Side-chain replacements in a minibinder against a bacterial SYLF domain

An arginine stood out at the binding site on the target, a bacterial lipid-binding SYLF domain-containing protein. It was the only fully charged residue in a patch of strands and loops rich in valine, isoleucine and glycine. The binder was a helical miniprotein of 87 residues. All structures and effects on binding described here were computed by a prediction model, not measured in a laboratory.

Target sequence: MRKILLMLAFFATILSADIVQNQKVKRAINVLNDFIIENKDQNLLKDASAIAIFTDLTKGGAGVSVINGKGIFVAKNDDGQISSPFFVDFSGIELGAALGLSSVDLIIVYKNSRSYHKIFENNYRISLSTQATMINNASGGAITTNAPEFFAYARESSNSRGIYLGVGIQISHMGINRQDTIDYYDRIYDYEDIYNNSPKASKYTKKLQELARQSFKG

Starting binder sequence: SDIYANIMMDLLEHIAKIPKGRELAEEALEEARRTRGDPEAMRGFLRRALPKFEEAKKEEEASPDPDWLLILLYEGVIIVIEMMLSQ

Backbone model:
């Protein structure tokens, strides 16, 4: 009886973790779908090699804003298939930013396969640059380069109106969240397995992979 | 103008909320307040502060578990100090 109770508690824990992790992937799918629908005439994801999807990035402050959030990253692997999701963090500051507190969804699109591998480096720091007339569209890349390596698209995830990106000096870091990735796959972090082998084939993982694959083709 | 000084002070206040950066940031805030009405004294403070924030950033970058928000805040301070000194 004691071993049966321990097994039931273990299965309940597994079910709770699976629900939490799949909700993160499900939210990313919803944001990606909304982005595709809102921009269907522009084909913005055509020929993408990778995307990062951040849901509900919080941004707040006056004069100096701090930006924080978590996201999902997928890329074309060595066989041309879409990888399983990596869990990523975004941290940033913005100098000369607008007042207030806002929440934004952010999609980062890599068109160049060499550029996105930098997300796996410990010190991947980026900056964003916007057009003055389109606050929610930007290009960006590693802070050490002057050429764009990706495109960034923001949308407001709340009803508040605000500055999304790039009206001031912006510097950021993106990197793998090892703990969230371990929690999702229920094993040690294994880049090659996640990138090439799809080690967890949940319905949300498959749905994200198919949506990205279709979107990258245009 | 004083816009950069206000941005620097805001950055320092964010750093002061982080235990690892608190001592450096509070020292810098005190010096910034003391020199605020004296442009030559402010420039002297900025020249002394710049290498301290550069060293703090490098030390945190080399940490086994870097605090990336702290690193970015240090970088922000360095950028603003360099802008103020280039005027």
């Amino acid at each position: 009886m004691r071993k049966i109770l321990l097994m039931l508690a273990f299965f309940a824990t597994i079910l709770s973790a699976d629900i939490v992790q799949n909700q993160k992937v499900k939210r990313a799918i919803n944001v990606l779908n909304d982005f595709i629908i809102e921009n269907k005439d522009q084909n913005l994801l055509k020929d993408a090699s990778a995307i990062a999807i951040f849901t509900d990035l919080t941004k707040g402050g006056a004069g100096v804003s701090v930006i924080n959030g978590k996201g999902i990253f997928v890329a074309k692997n060595d066989d041309g298939q879409i990888s399983s999701p990596f869990f990523v963090d975004f941290s940033g500051i913005e100098l000369g930013a607008a007042l207030g507190l806002s929440s934004v969804d952010l999609i980062i699109v890599y068109k160049n396969s060499r550029s996105y591998h930098k997300i796996f480096e410990n010190n991947y720091r980026i900056s964003l640059s916007t057009q003055a007339t389109m606050i929610n569209n930007a290009s960006g890349g590693a802070i050490t380069t002057n050429a764009p390596e990706f495109f960034a698209y923001a949308r407001e995830s709340s009803n508040s109106r605000g500055i999304y990106l790039g009206v001031g000096i912006q510097i950021s870091h993106m990197g793998i969240n090892r703990q969230d990735t371990i929690d999702y796959y229920d094993r040690i972090y294994d880049y090659e397995d996640i990138y090439n082998n799809s080690p967890k084939a949940s319905k949300y993982t498959k749905k994200l992979q198919e949506l990205a694959r279709q979107s990258f083709k245009g | 103008s004083d816009i950069y000084a206000n941005i620097m002070m805001d950055l320092l206040e964010h750093i002061a909320k982080i235990p690892k950066g608190r001592e450096l940031a509070e020292e810098a805030l005190e010096e910034a307040r003391r020199t605020r009405g004296d442009p030559e004294a402010m420039r002297g403070f900025l020249r002394r502060a710049l290498p301290k924030f550069e060293e703090a950033k490098k030390e945190e970058e080399a940490s086994p578990d870097p605090d990336w928000l702290l690193i970015l805040l240090y970088e922000g301070v360095i950028i603003v100090i360099e802008m103020m000194l280039s005027q």

The binder's first helix laid I7, D10, L11 and H14 against the target's V64, V66 and L95. Its fourth helix contributed W68, L69, L72, L73 and M83, while E61 on the third formed a salt bridge with that arginine, the target's R125. Each trial altered the best design so far and was compared with it. Replacements always refer to the binder.

In the first trial, L72G made a far poorer predicted binder. The leucine had rested on the target's S91, G92, I171 and S172, and without it the model could not place the binder reliably. Glycine probably left a cavity and may also have loosened the helix.

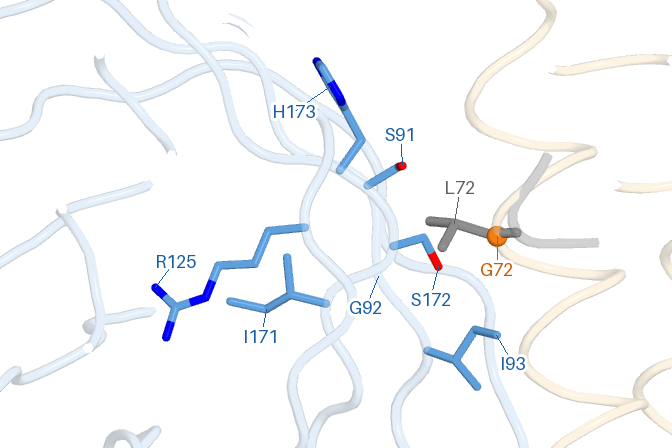
L72G near target S91, G92, I171 and S172, with the old side chain gray, the new residue orange and the target blue. The close-ups each come from a single predicted structure, whose polar contacts are dashed; the description keeps to bonds found in a majority of the models.

The combination I7V+E61Y+E75M+G76R also ranked far lower, with no dependable binding geometry. It shortened the side chain touching the target's L95, removed the acid paired with R125, and altered two residues that had grazed I171. An arginine at 76 may have been too bulky and polar there, but no single replacement could be blamed.

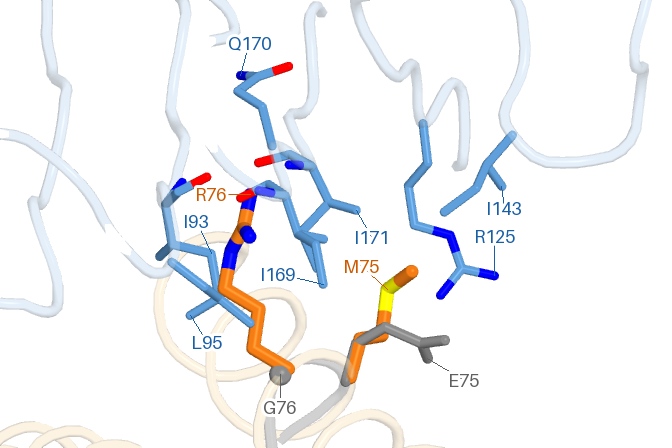
G76R and E75M laid onto the earlier pose, near target I93, R125, I169 and I171.

Predicted affinity rose with A5T+L69M, which became the best design so far. Position 5 had no lasting target contact in either form. On the fourth helix, methionine kept the leucine's contact with the target's V66 and also reached S91. Its longer, flexible chain was the likelier source of the gain, although it was not tested alone.

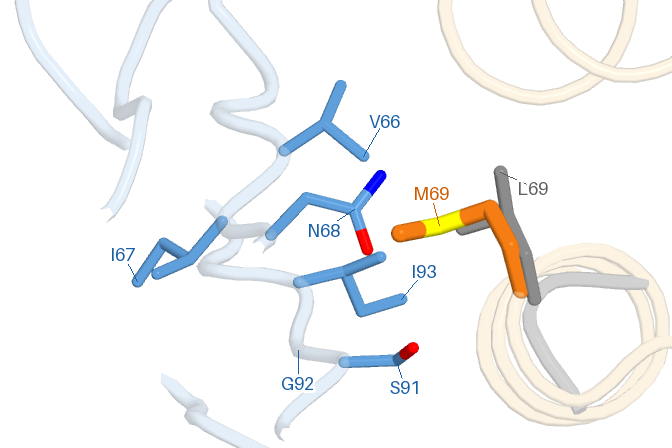
L69M beside target V66 and S91.

L72A ranked lower. Alanine only brushed the target's G92, I93, I171 and H173, and the binder's W68 lost touch with N123. A new hydrogen bond from the binder's E75 to H173 apparently did not make up for the missing hydrophobic bulk.

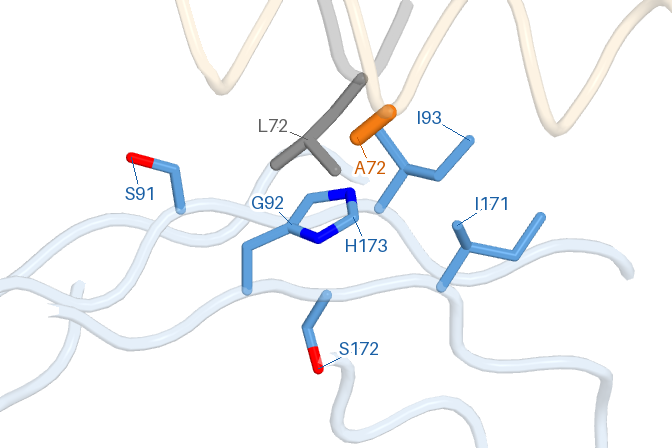
L72A with target G92, I93, I171 and H173.

The predicted effect of W68T+I79M was strongly negative, and the binder's placement became uncertain. The tryptophan had covered the target's N123, R125 and H173, while the isoleucine had met I171. Threonine could hardly span the same surface as an indole ring, though the replacement at 79 may have contributed.

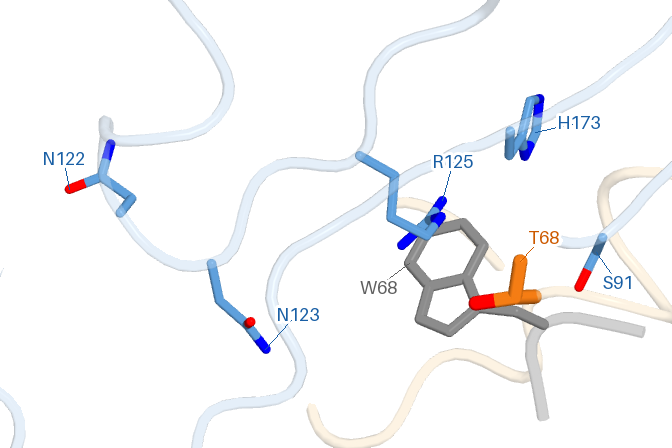
W68T near target N123, R125 and H173.

E61Q+M69F was far inferior by the score and yielded no trustworthy complex. Glutamine lacked the charge that had paired with the target's R125, and phenylalanine put a rigid ring where methionine had lain against V66 and S91. Either could have been responsible.

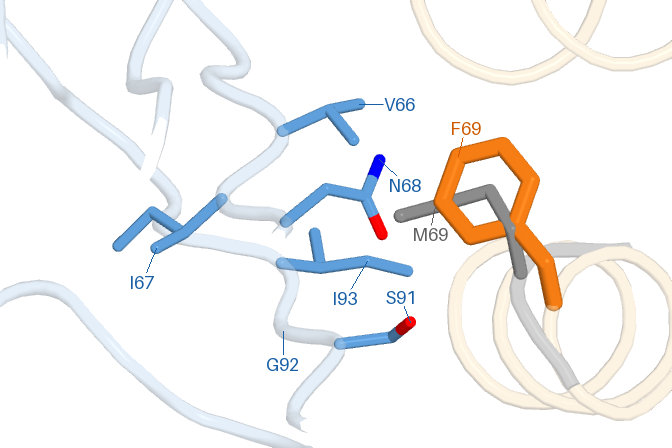
M69F beside target V66 and S91.

With I7S+P66L+L72E+E75N, predicted affinity fell steeply and no convincing pose remained. The loop proline had made no regular target contact, but the binder's I7 had touched L95, and its L72 and E75 had both touched I171. Placing a charge at the closely surrounded position 72 was plausibly costly, though the four effects could not be separated.

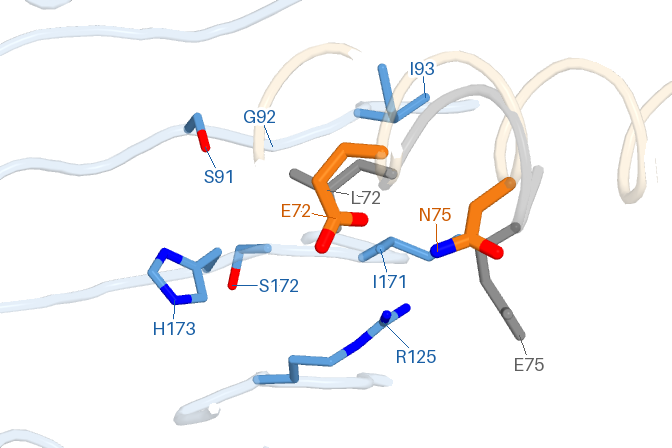
L72E and E75N near target S91, G92, R125 and I171.

E61P alone gave a poorer predicted binder. The salt bridge to the target's R125 disappeared, and proline made no contact in its place. This suggested that the charge pair was useful, although proline could also have disturbed the third helix.

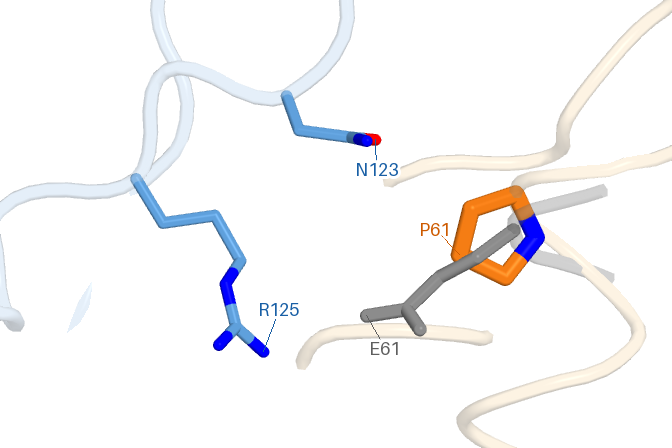
E61P near target N123 and R125.

L72V was inferior by the score. Valine retained the leucine's target partners and added I93, and the binder's H14 gained a hydrogen bond to the V64 backbone. However, the binder's L11, W68 and L73 lost contact with L95, N123 and I93, respectively. The shorter, β-branched side chain seemed to keep its neighbours at the expense of the wider fit.

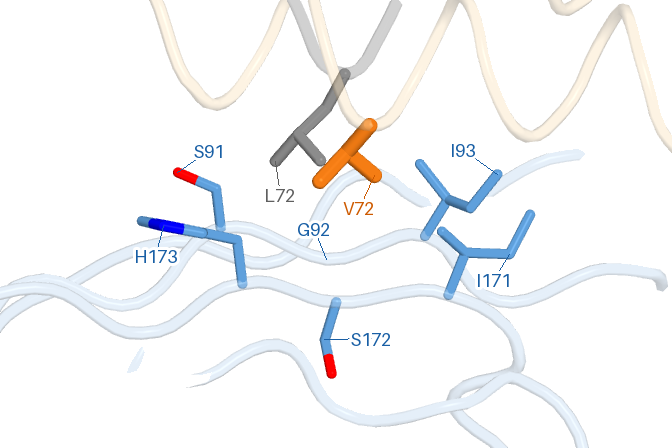
L72V among target S91, G92, I93, I171 and S172.

For M69Y, the predicted effect was sharply negative. Methionine's contacts with the target's V66 and S91 gave way to a complex that could not be modelled with confidence. Together with the earlier phenylalanine variant, this suggested that the space suited a flexible aliphatic chain better than an aromatic ring.

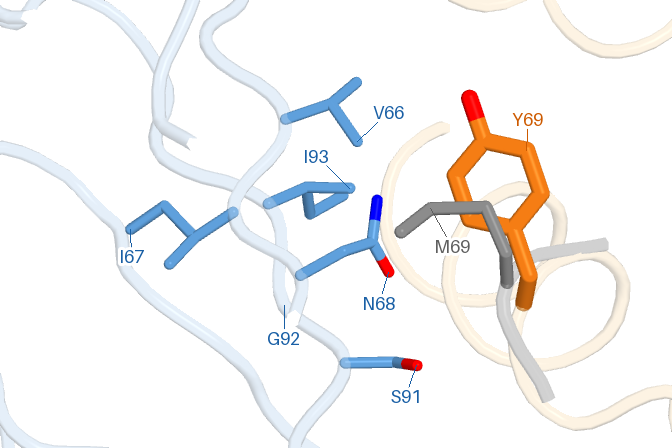
M69Y beside target V66 and S91.

K20R+K57L+P64D+W68E ranked much lower. Positions 20 and 64 stayed clear of the target, and K57L removed a positive charge from near R125. Glutamate at 68 still touched R125 and H173 and hydrogen-bonded to the latter, with which the binder's L72 and E75 also gained contacts. Yet position 68 no longer reached N123, and the binder's M69 left S91. The new polar contacts may have been a poor exchange for the broad ring, though the other replacements clouded that inference.

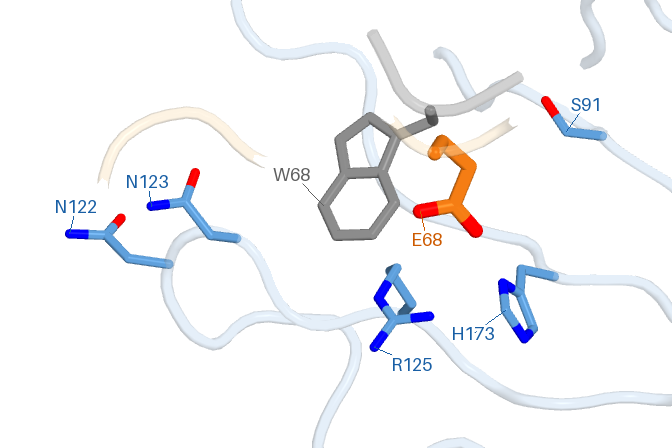
W68E near target N123, R125 and H173.

Predicted affinity dropped heavily with L73A. The leucine on the fourth helix had leaned on the target's I93, and the alanine variant had no reliable pose. A methyl group was probably too small to maintain this hydrophobic contact.

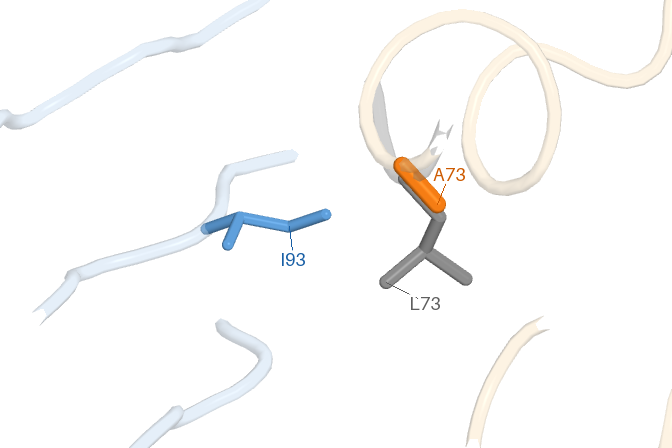
L73A opposite target I93.

The next trial, L11Y, had a negative predicted effect. Tyrosine kept the contacts with the target's V64 and L95 and added I93. Elsewhere the binder's H14 bonded to the V64 backbone, L72 moved from G92 to I93, and E75 left I171 for a salt bridge with R125, while M83 parted from I169. The larger ring may have displaced the fourth helix.

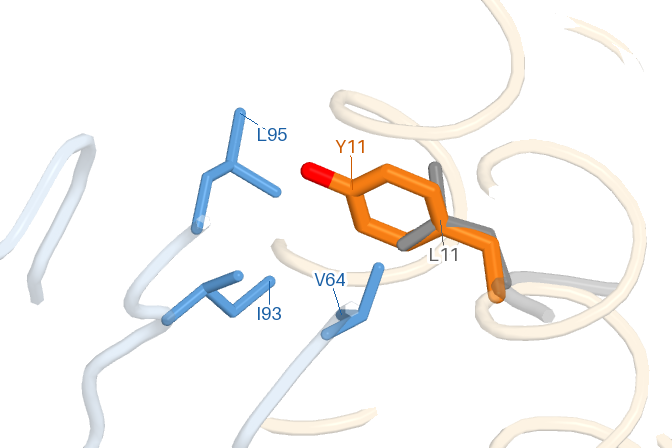
L11Y with target V64, I93 and L95.

D10Q+I15T+A25G+L73F was superior by the score and was carried forward. Glutamine at 10 still touched the target's V64 and now hydrogen-bonded to the backbone of A62 and V64, consistent with a longer side chain able both to donate and to accept such bonds. Phenylalanine at 73 extended the contact from I93 to V66. Positions 15 and 25 made no sustained target contact. Both interface replacements were plausible contributors, but neither was isolated.

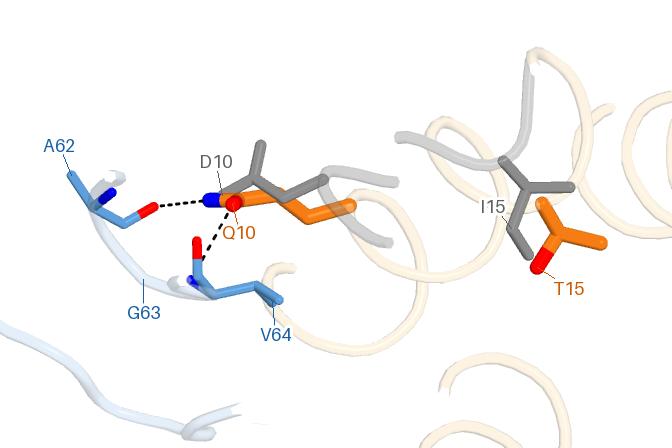
D10Q and I15T, with target A62, G63 and V64.

Y4Q produced a better predicted binder, which became the best design so far. Neither residue at this first-helix position held a contact with the target, so the interface did not explain the gain.

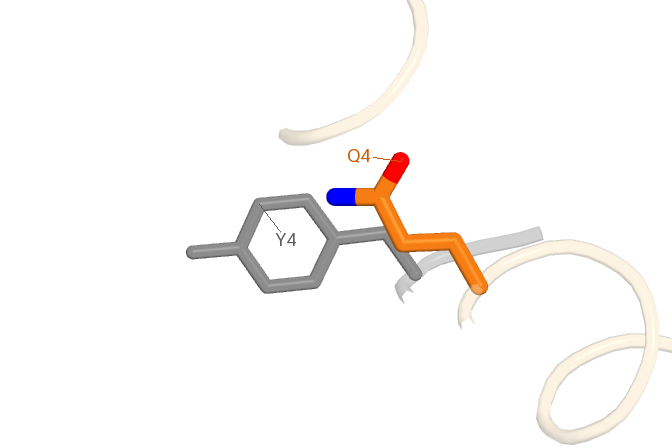
Y4Q, with no target residue close enough to be drawn.

M8L+D65P ranked far lower. Neither position engaged the target before or after, yet the binder's I7 lost L95, M69 lost S91, and W68 lost a hydrogen bond that it had by then formed with H173. The effect was presumably indirect, perhaps through altered helix packing or a stiffer loop before the fourth helix.

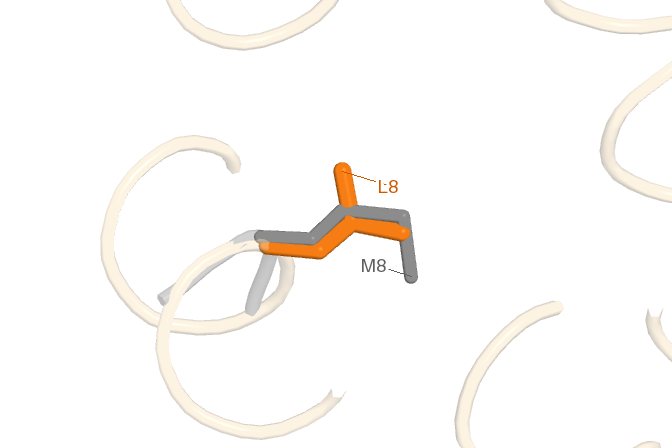
M8L with the old binder laid onto the new pose and no target residue close enough to be drawn.

When L72V was tried on this later design, predicted affinity fell sharply. Valine exchanged the target's S172 for I93, and the binder's E75 gained a hydrogen bond to H173. Meanwhile, the binder's K57 and E61 drew away from R125, breaking the salt bridge, and W68 lost N123. Again the smaller side chain appeared to unsettle contacts beyond its own.

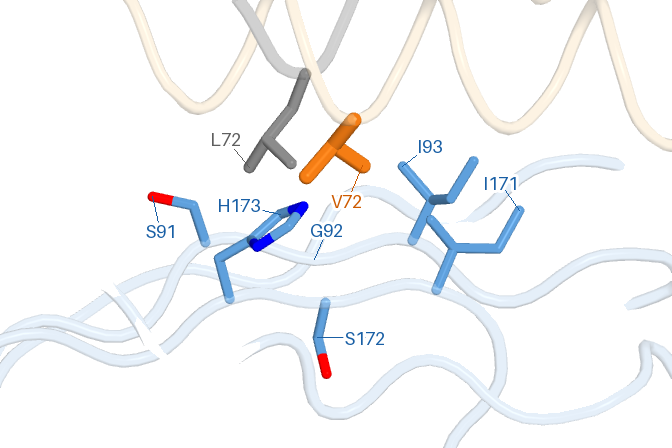
L72V with target S91, G92, I93, I171 and S172.

H14E+G25A+L29M+W68P was a poorer predicted binder and adopted a different pose. Positions 25 and 29 remained off the interface, and position 14 went from grazing the target's V64 and V66 to grazing A62. Proline at 68 met L101 instead of N123, R125 and H173. Loss of the tryptophan may have allowed the shift, although it was not the only replacement.

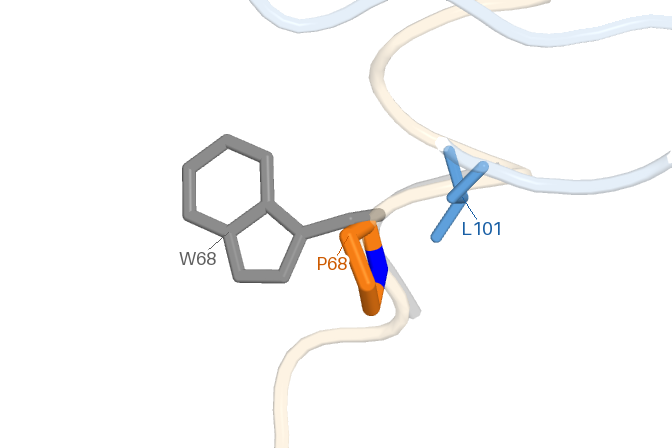
W68P and target L101, with the old binder laid onto the new pose.

The best design overall carried Y4Q+A5T+D10Q+I15T+A25G+L69M+L73F. It ranked far higher than the starting design, and its interface was predicted with confidence.

Final binder sequence: SDIQTNIMMQLLEHTAKIPKGRELGEEALEEARRTRGDPEAMRGFLRRALPKFEEAKKEEEASPDPDWMLILFYEGVIIVIEMMLSQ

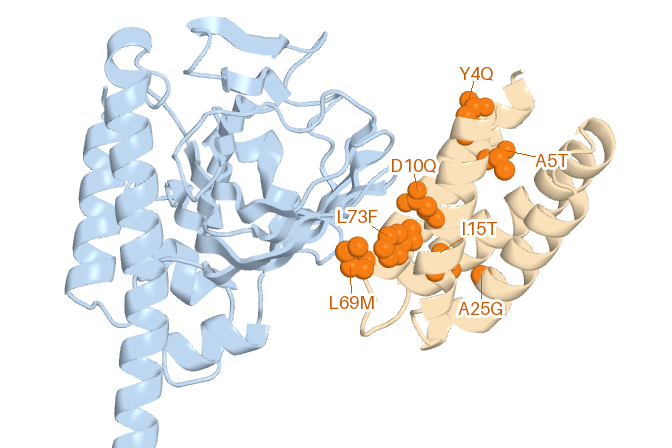
The final complex, with the target pale blue, the binder pale orange and side chains differing from the start as orange spheres.

Against this target, the predictions favored an interface built around the binder's fourth helix. They preferred leucine at 72 over the target's S91, G92, I171 and S172, a large hydrophobic residue at 73 against I93, and a flexible aliphatic chain such as methionine at 69 against V66. Tryptophan at 68 and glutamates at 61 and 75 surrounded R125, while I79 and M83 covered I169, though of these only position 61 was tested alone. On the first helix, the favored design had aliphatic residues at 7 and 11 against L95 and a glutamine at 10 reaching the target's backbone.

The predictions argued against shrinking 72 or 73, placing tyrosine at 11 or an aromatic ring at 69, and putting proline at 61. Every combination that removed W68 or put a charge at 72 also ranked lower. New hydrogen bonds did not rescue variants that had lost hydrophobic contact, and even positions away from the target could shift predicted affinity in either direction.